Client: The target is the flagellar basal body rod protein FlgC from Novispirillum itersonii: MSDAFSTAVSGLQAASRAVAISASNIVNARSGGTITADGYQGYQPQAVTQSSVAGGGVVTGSRPVVPAYMPTPGADGGTAYGLPNSSLSTDLVQMRMAQAAYKASAALIRTENDMQKTTLSVIG

The starting minibinder is: SEAEAAAEDAAELRKHERRAKRTLKKVESALKRQGYSPETVAQTMNILREIYREMKETRKELHEMAHA

Predicted complex (target, then binder):
């Protein structure tokens, strides 16, 4: 397989990771926690990031959403518990972007494969 | 060999596909517990199912290319 094919497969893997990050935010949107001296103990929502690497390809990472939680007042009026700072609409946008990136990488694979076949068939 | 590399990449895609399927069940259950309308649940699940289907189709294409 060519380097272009490996680069496109990298894009598929990156898009898959972005879907997983977005889905985790949705699944854990109510996975709150106590707020202690060590900080917020609940789920930390993640924003999807993407970057290019030298030689082609894409790496998907994540950056913590800030602030991590929305405070819930305690019985005495203090903050003792937080719910994740999560938004279904933001997570859906991230999923749609990942879907578009996945389709683009798949199209590159098909185009690379078709160009190889066309080159061979016109020889002669 | 390049065919072996493509087969390994296809296997990795199947691993992510399986994770996505498990996540589909978790997301649907979570959305219902979070009180979202049936329409919002359906819309969200349609997006995930489309992505999953595309991953499955692409995995098949990669496998076919590796064995062509």

Consultant: All structures and binding outcomes here are computed predictions, not measurements.

Client: Take the binder's Lys26 to Asn with Tyr36 to Ser. Is the prediction stronger, weaker or unchanged binding?

Consultant: Unchanged, so the start remains the running best. Position 26, in the first helix, only grazes target Val27 either way. In the loop, serine gives up most of tyrosine's packing against target Leu88, apparently at little cost.

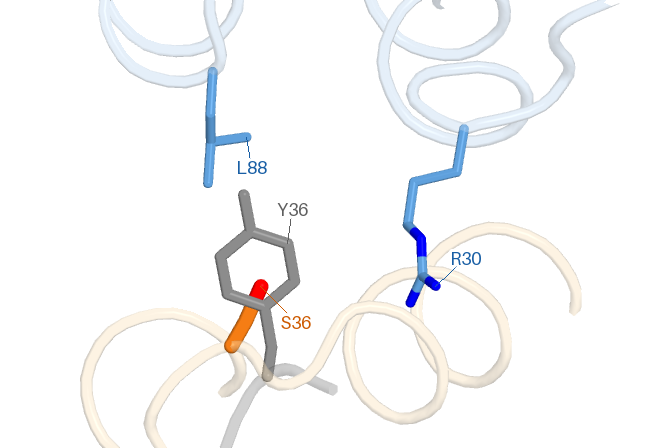
Tyr36 to Ser near target Arg30 and Leu88, with the old side chain gray, the new one orange and target residues blue. Each close-up shows one of several predicted models, with close polar atoms joined by dashes; the text counts only contacts that most of the models share.

Client: Do Asp9 to Leu, Glu12 to Leu and Ile47 to Trp enhance predicted affinity?

Consultant: No, it is comparable. In the first helix, Leu9 loosens aspartate's contact with target Val9, while Leu12 settles against target Gln13. In the second, Trp47 keeps target Arg96 and trades Met95 for Leu92. Binder Arg19 also gains a hydrogen bond to target Ser16, without net benefit.

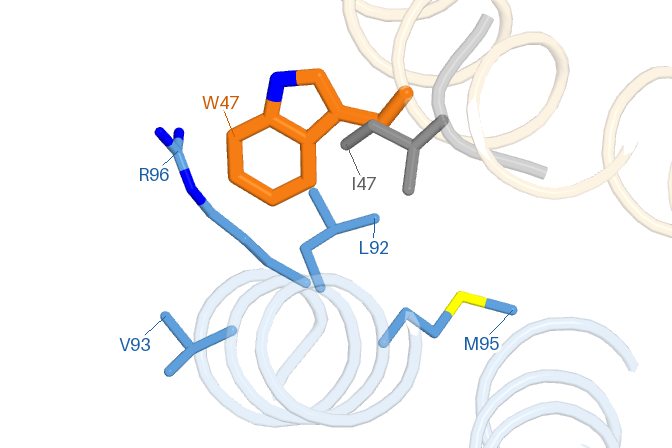
Ile47 to Trp beside target Leu92, Met95 and Arg96.

Client: Any binding benefit from Glu12 to Leu with Glu54 to Trp?

Consultant: No predicted benefit, no harm. The pose shifts, leaving Leu12 brushing target Ser121 and Ile123 instead of Gln13. Trp54, in the second helix, still lies against target Tyr102 and Lys103 but cannot form glutamate's salt bridge to that lysine.

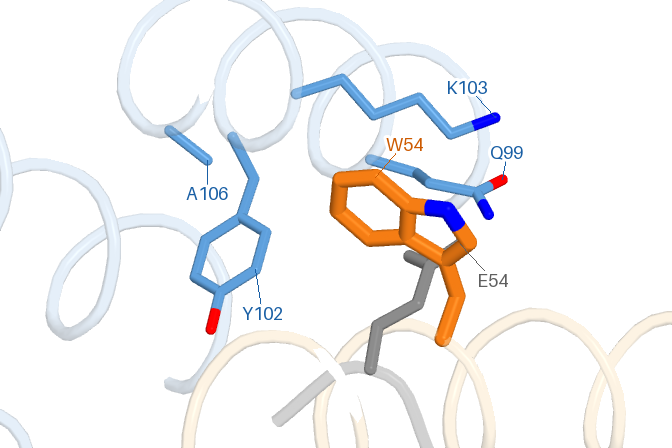
Glu54 to Trp beside target Tyr102 and Lys103.

Client: Verdict on Glu12 to His with Glu54 to Ser?

Consultant: Neutral, as modelled. His12 finds no lasting contact, and little Ser54 hardly reaches target Tyr102 or Lys103. With both large and small replacements tolerated, the salt bridge at 54 looks dispensable.

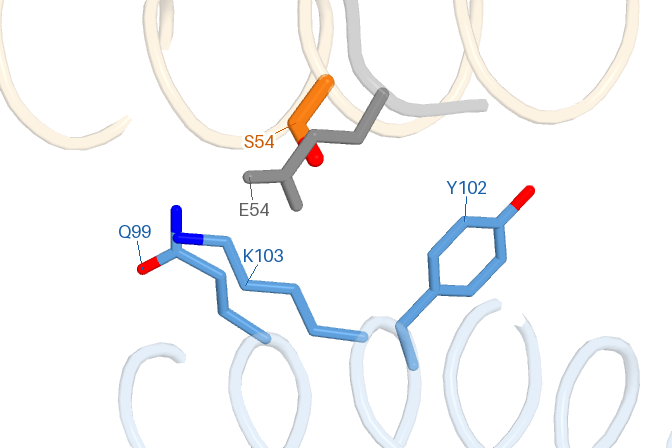
Glu54 to Ser near target Gln99, Tyr102 and Lys103.

Client: Stronger, weaker or unchanged with Gln34 to Ile and Thr40 to Met?

Consultant: Unchanged in the prediction. Ile34, ending the first helix, keeps contact with target Arg30, but its hydrocarbon side chain loses glutamine's hydrogen bond to the target's Ile26 backbone. Met40, in the second helix, skims target Leu88 as threonine does.

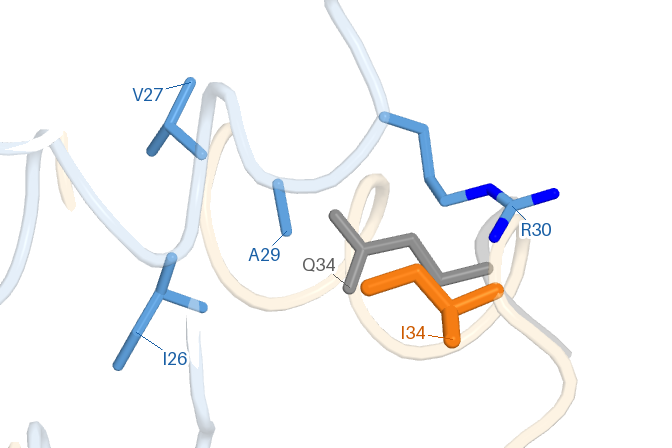
Gln34 to Ile beside target Ile26 and Arg30.

Client: Do Ala3 to Glu, Tyr36 to Arg and His63 to Phe enhance affinity?

Consultant: Yes, predicted affinity is enhanced, and all three carry forward into the new running best. Arg36 rests on target Leu88 as tyrosine does, while positions 3 and 63, near opposite ends of the binder, make no steady contact before or after. Binder Met55 gains a backbone hydrogen bond with target Tyr102, and Glu61 loses packing on target Arg110. These contacts don't clearly explain the gain.

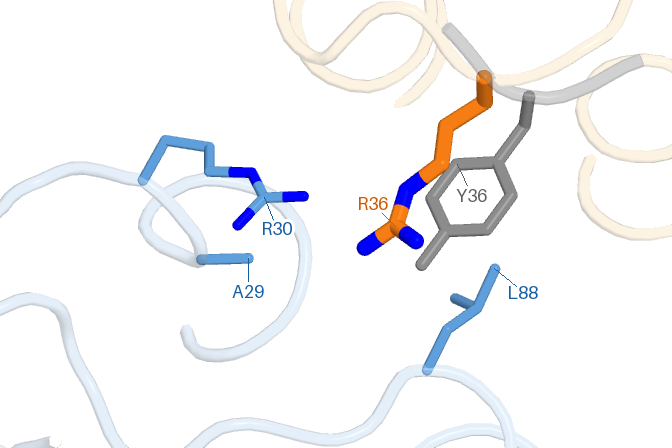
Tyr36 to Arg beside target Ala29, Arg30 and Leu88.

Client: Any benefit from Leu31 to Ile, Arg36 to Lys and Ile51 to Lys?

Consultant: Neither benefit nor harm is predicted. Ile31, in the first helix, draws back from target Ile26 and Leu88, while Lys36 keeps arginine's contact with Leu88. In the second helix, Lys51 retains isoleucine's packing on target Val19, Met95 and Gln99 and hydrogen-bonds to the Met95 backbone. Its long carbon chain probably stands in for isoleucine.

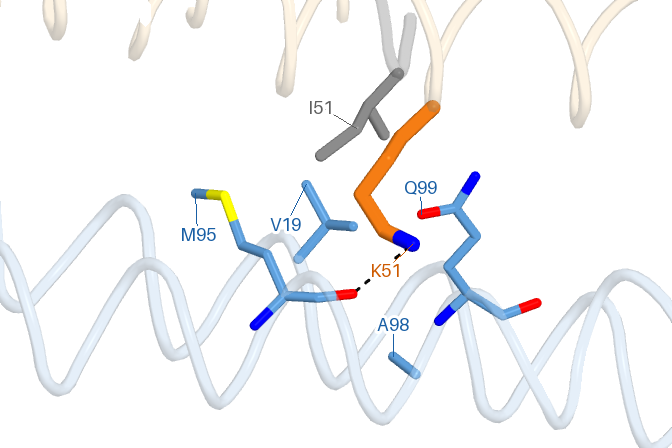
Ile51 to Lys among target Val19, Met95 and Gln99.

Client: Verdict on Ile51 to Lys, Glu61 to Ala and Leu62 to Met?

Consultant: Computed as neutral. This time Lys51 keeps only target Val19. Farther along that helix, Ala61 loses the salt bridge to target Arg110, while flexible Met62 preserves leucine's hydrophobic contacts with target Phe5, Leu12 and Ile109 and adds Val9. Gains and losses may cancel.

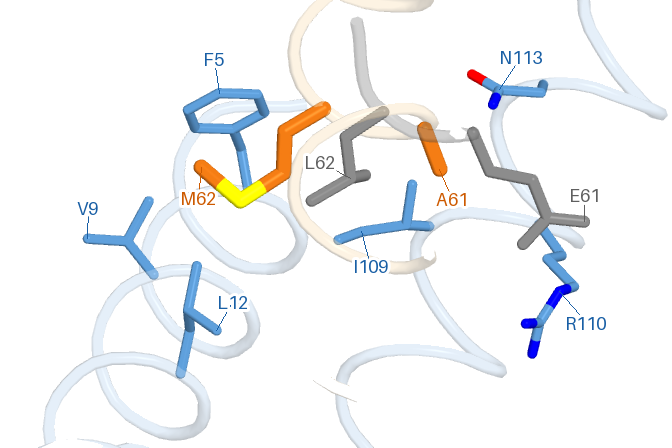
Leu62 to Met and Glu61 to Ala near target Phe5, Leu12, Ile109 and Arg110.

Client: Stronger, weaker or unchanged with Arg36 to Tyr, Glu50 to Gln and Glu54 to Leu?

Consultant: No change is expected. Tyr36 takes over the contact with target Leu88, suggesting arginine is not essential there. Uncharged Gln50, in the second helix, swaps a salt bridge with target Arg96 for a hydrogen bond to Gln99. Leu54 keeps target Lys103 and adds Tyr102.

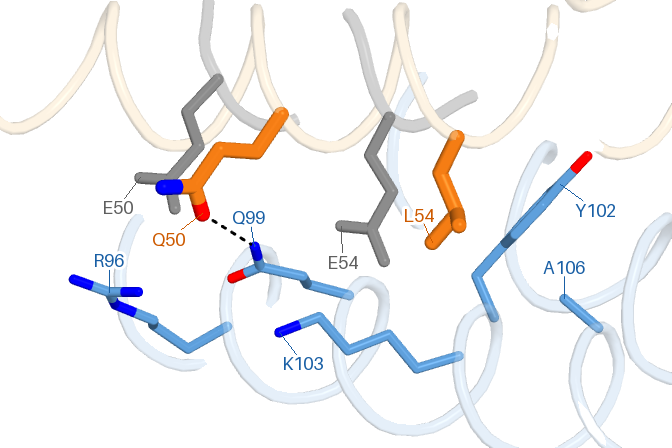
Glu54 to Leu and Glu50 to Gln near target Arg96, Gln99, Tyr102 and Lys103.

Client: Do Thr44 to Trp and Met65 to His enhance affinity over the running best?

Consultant: No, predicted affinity is diminished. Both sit in the second helix. Threonine touches only target Leu92, whereas Trp44 also spreads over Ile26, Leu88, Asp91 and Met95. His65 leaves target Ile109 for Phe5 and hydrogen-bonds to Asn113 and Gln116. But binder Tyr52 loses target Val19, and Thr58 loses target Tyr102, so the new contacts may come at the expense of the helix's overall fit.

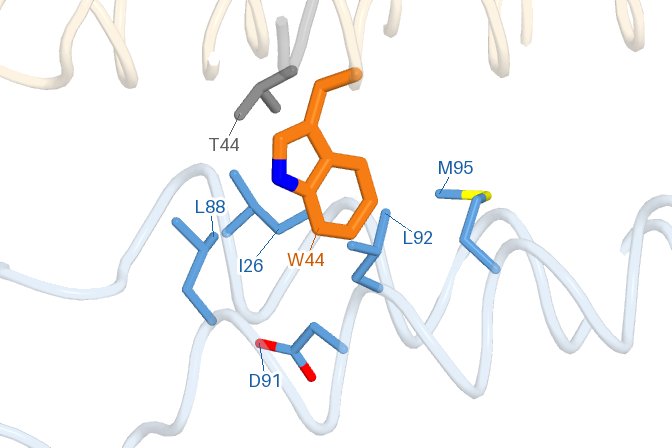
Thr44 to Trp among target Ile26, Leu88, Leu92 and Met95.

Client: Any benefit from Thr44 to Val with Leu62 to Tyr?

Consultant: None predicted, and no harm. Valine is shaped much like threonine and holds the same contact with target Leu92, so the hydroxyl seems unnecessary. Bulkier Tyr62 keeps target Phe5 but lets go of Leu12 and Ile109.

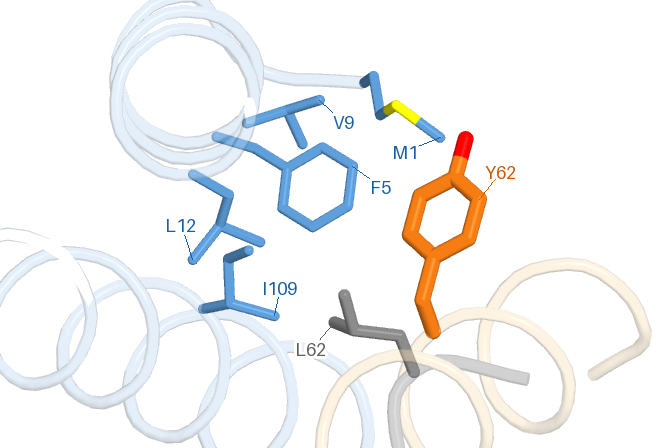
Leu62 to Tyr near target Phe5, Leu12 and Ile109.

Client: Verdict on Leu24 to Glu with Met55 to His?

Consultant: Neutral in the prediction. Position 24, in the first helix, has no stable target contact either way. His55, midway along the second, exchanges methionine's packing on target Ser16, Val19 and Tyr102 for Leu12, while the backbone hydrogen bond with Tyr102 survives.

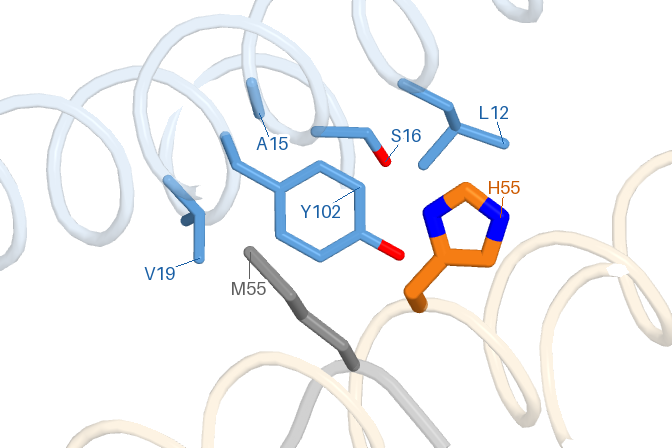
Met55 to His near target Leu12, Ser16, Val19 and Tyr102.

Client: Stronger, weaker or unchanged with Glu12 to Gln and Arg59 to Tyr?

Consultant: Stronger, as predicted, and both substitutions join the running best. Gln12 lightly touches target Val9 and Leu12, where glutamate has no steady contact. In the second helix, position 59 trades arginine's hydrogen bond with target Ser16 for packing on Ala8, Val9 and Leu12, a nonpolar patch that plausibly suits an aromatic ring. The pose shifts, and binder Arg19 takes over the bond to Ser16. Neither substitution can be credited alone.

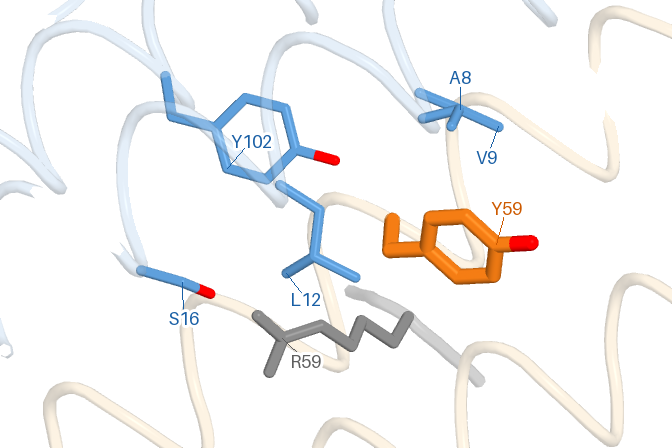
Arg59 to Tyr near target Ala8, Val9, Leu12 and Ser16.

Client: Do Leu31 to Lys and Glu54 to Lys enhance affinity?

Consultant: No, predicted affinity is greatly diminished, and no reliable bound arrangement emerges. In the running best, Leu31 nestles against target Ile26 and Leu88, and Glu54 lies against target Gln99 with a backbone hydrogen bond. Lys31 may push charge into a hydrophobic patch, and Lys54 may be repelled by nearby target Arg96 and Lys103. Either could be responsible.

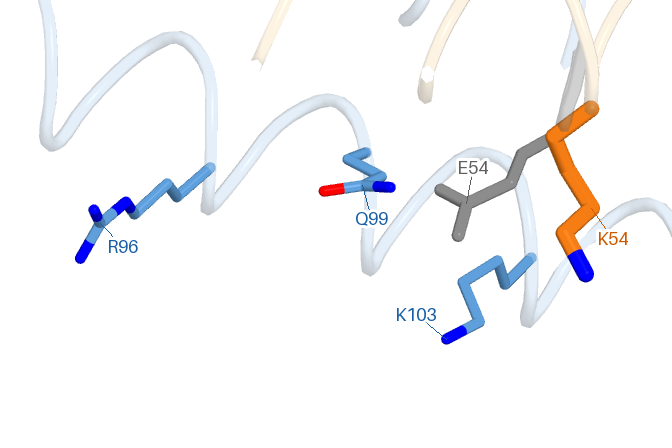
Glu54 to Lys near target Arg96, Gln99 and Lys103.

Client: Any benefit from Gln12 to Tyr with Met65 to Leu?

Consultant: None. The pair is a predicted liability. Tyr12 loses glutamine's light touch on the target, and branched Leu65 moves from target Ile109 and Arg110 to Phe5 and Asn113. Binder His16 and Arg19 also release target Leu12 and Ser16, suggesting a less well seated first helix.

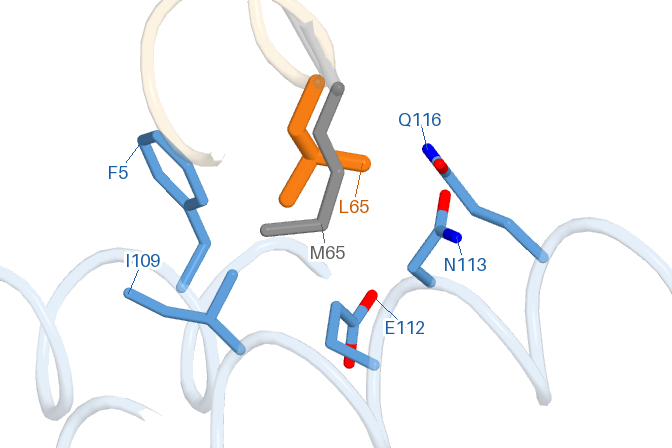
Met65 to Leu near target Phe5, Ile109 and Asn113, with the old binder laid onto the new pose.

Client: Verdict on Lys26 to Ile with Leu62 to Met?

Consultant: Neutral, as computed. Ile26 lies more firmly against target Val27 than lysine does. Met62 keeps target Thr7, Ala8, Tyr102 and Ala106 while losing Ala4 and Ile109. Methionine again seems a fair stand-in for leucine.

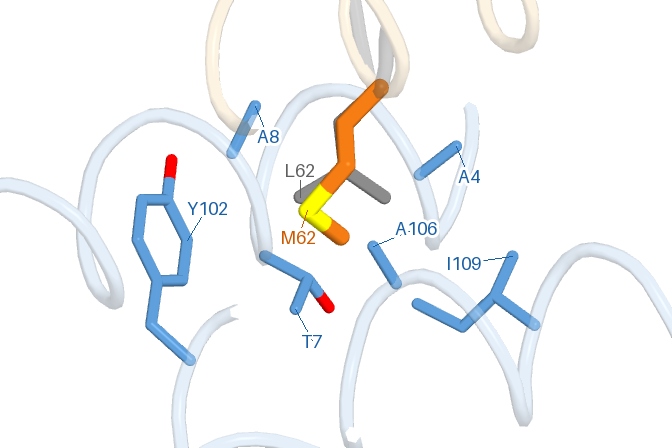
Leu62 to Met among target Thr7, Ala8, Tyr102 and Ala106.

Client: Stronger, weaker or unchanged with Arg19 to Val, Thr58 to Tyr and Tyr59 to Val?

Consultant: Weaker, by prediction. Val19, in the first helix, cannot make arginine's hydrogen bond to target Ser16. Tyr58 keeps target Tyr102 and adds Lys103 and Ala106, but loses threonine's hydrogen bond to Gln99. Smaller Val59 retains target Leu12 without Ala8 or Val9. Any of these losses could contribute.

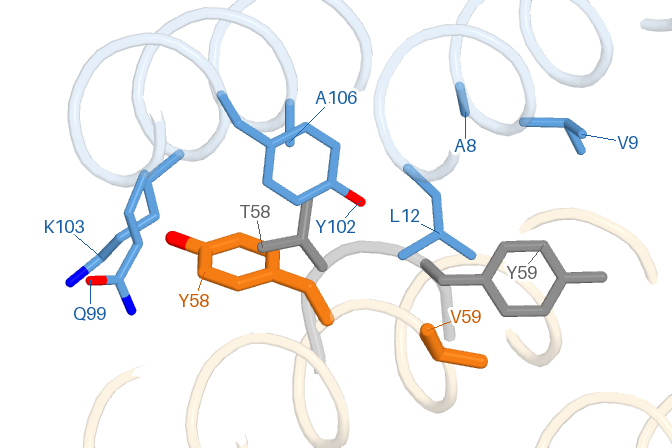
Thr58 to Tyr and Tyr59 to Val near target Ala8, Val9, Leu12, Gln99 and Tyr102.

Client: Do Ile47 to Met and Met55 to Phe enhance affinity?

Consultant: No, modelled affinity is diminished. Met47 keeps target Leu92 and adds Arg96. Phe55 holds target Ala15 but leaves Leu12 and Ser16 for Val19, Ala98 and Gln99. Binder Arg19 loses target Ser16 too, so the pair may disturb the fit around that serine.

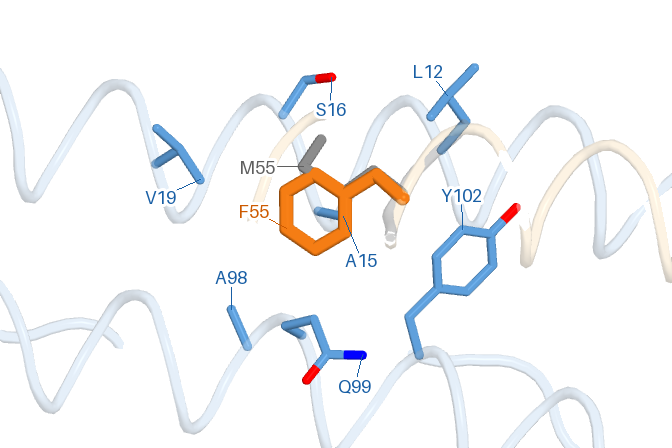
Met55 to Phe among target Ala15, Val19, Ala98 and Gln99.

Client: Any benefit from Arg19 to Lys with Leu62 to Pro?

Consultant: None. It is a large predicted liability, and the pose shifts. Lys19 keeps the charge but loses target Ser16. Leu62 nests among target Ala4, Thr7, Ala8, Tyr102, Ala106 and Ile109, whereas proline reaches only Ile109. Proline lacks the backbone hydrogen a helix needs, so distortion is plausible, though its effect is not isolated.

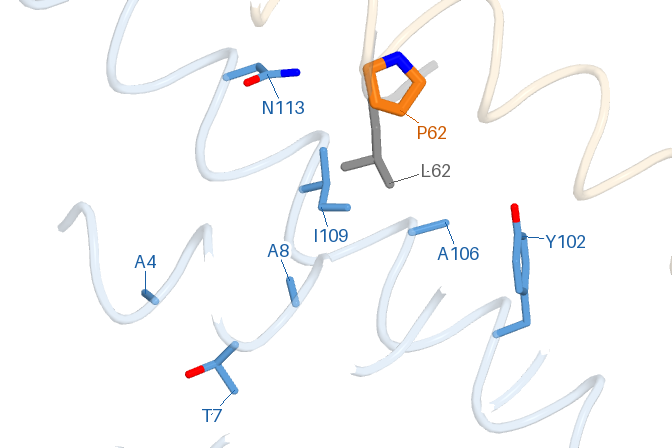
Leu62 to Pro near target Ala8, Tyr102, Ala106 and Ile109.

Client: Which design comes out best overall?

Consultant: The one from round thirteen, carrying Ala3 to Glu, Glu12 to Gln, Tyr36 to Arg, Arg59 to Tyr and His63 to Phe. It is predicted to bind far better than the start, with a confidently modelled interface: SEEEAAAEDAAQLRKHERRAKRTLKKVESALKRQGRSPETVAQTMNILREIYREMKETYKELFEMAHA

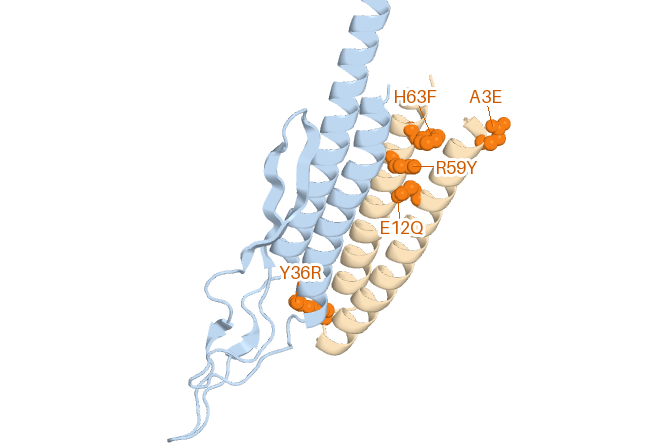
The whole final complex, target pale blue and binder pale orange, with side chains that differ from the start as orange spheres.

Client: What does this target want from a binder?

Consultant: The predictions favor a largely hydrophobic face laid along the target's helices. At one end, binder Leu31 covers target Ile26 and Leu88, and a modest threonine or valine at 44 meets Leu92. In the middle, binder Leu48 and Ile51 meet target Met95, and flexible Met55 lies on Leu12, Ala15 and Ser16. Beyond that, aromatic Tyr59 covers target Ala8, Val9 and Leu12, leucine or methionine at 62 sits by Tyr102 and Ala106, Phe63 meets Phe5, and Met65 meets Ile109.

They also favor keeping binder Arg19 bonded to target Ser16, although that bond alone does not guarantee a gain. The salt bridges at binder positions 50, 54 and 61 appear negotiable, at least in the earlier pose.

The largest predicted losses warn against lysines at 31 and 54 together, and proline at 62 alongside lysine at 19. Replacing Met65, or adding aromatic bulk at 44, 55 or 58, also calls for caution, though each is seen only in combination. Extra contacts at one position can accompany a poorer fit overall.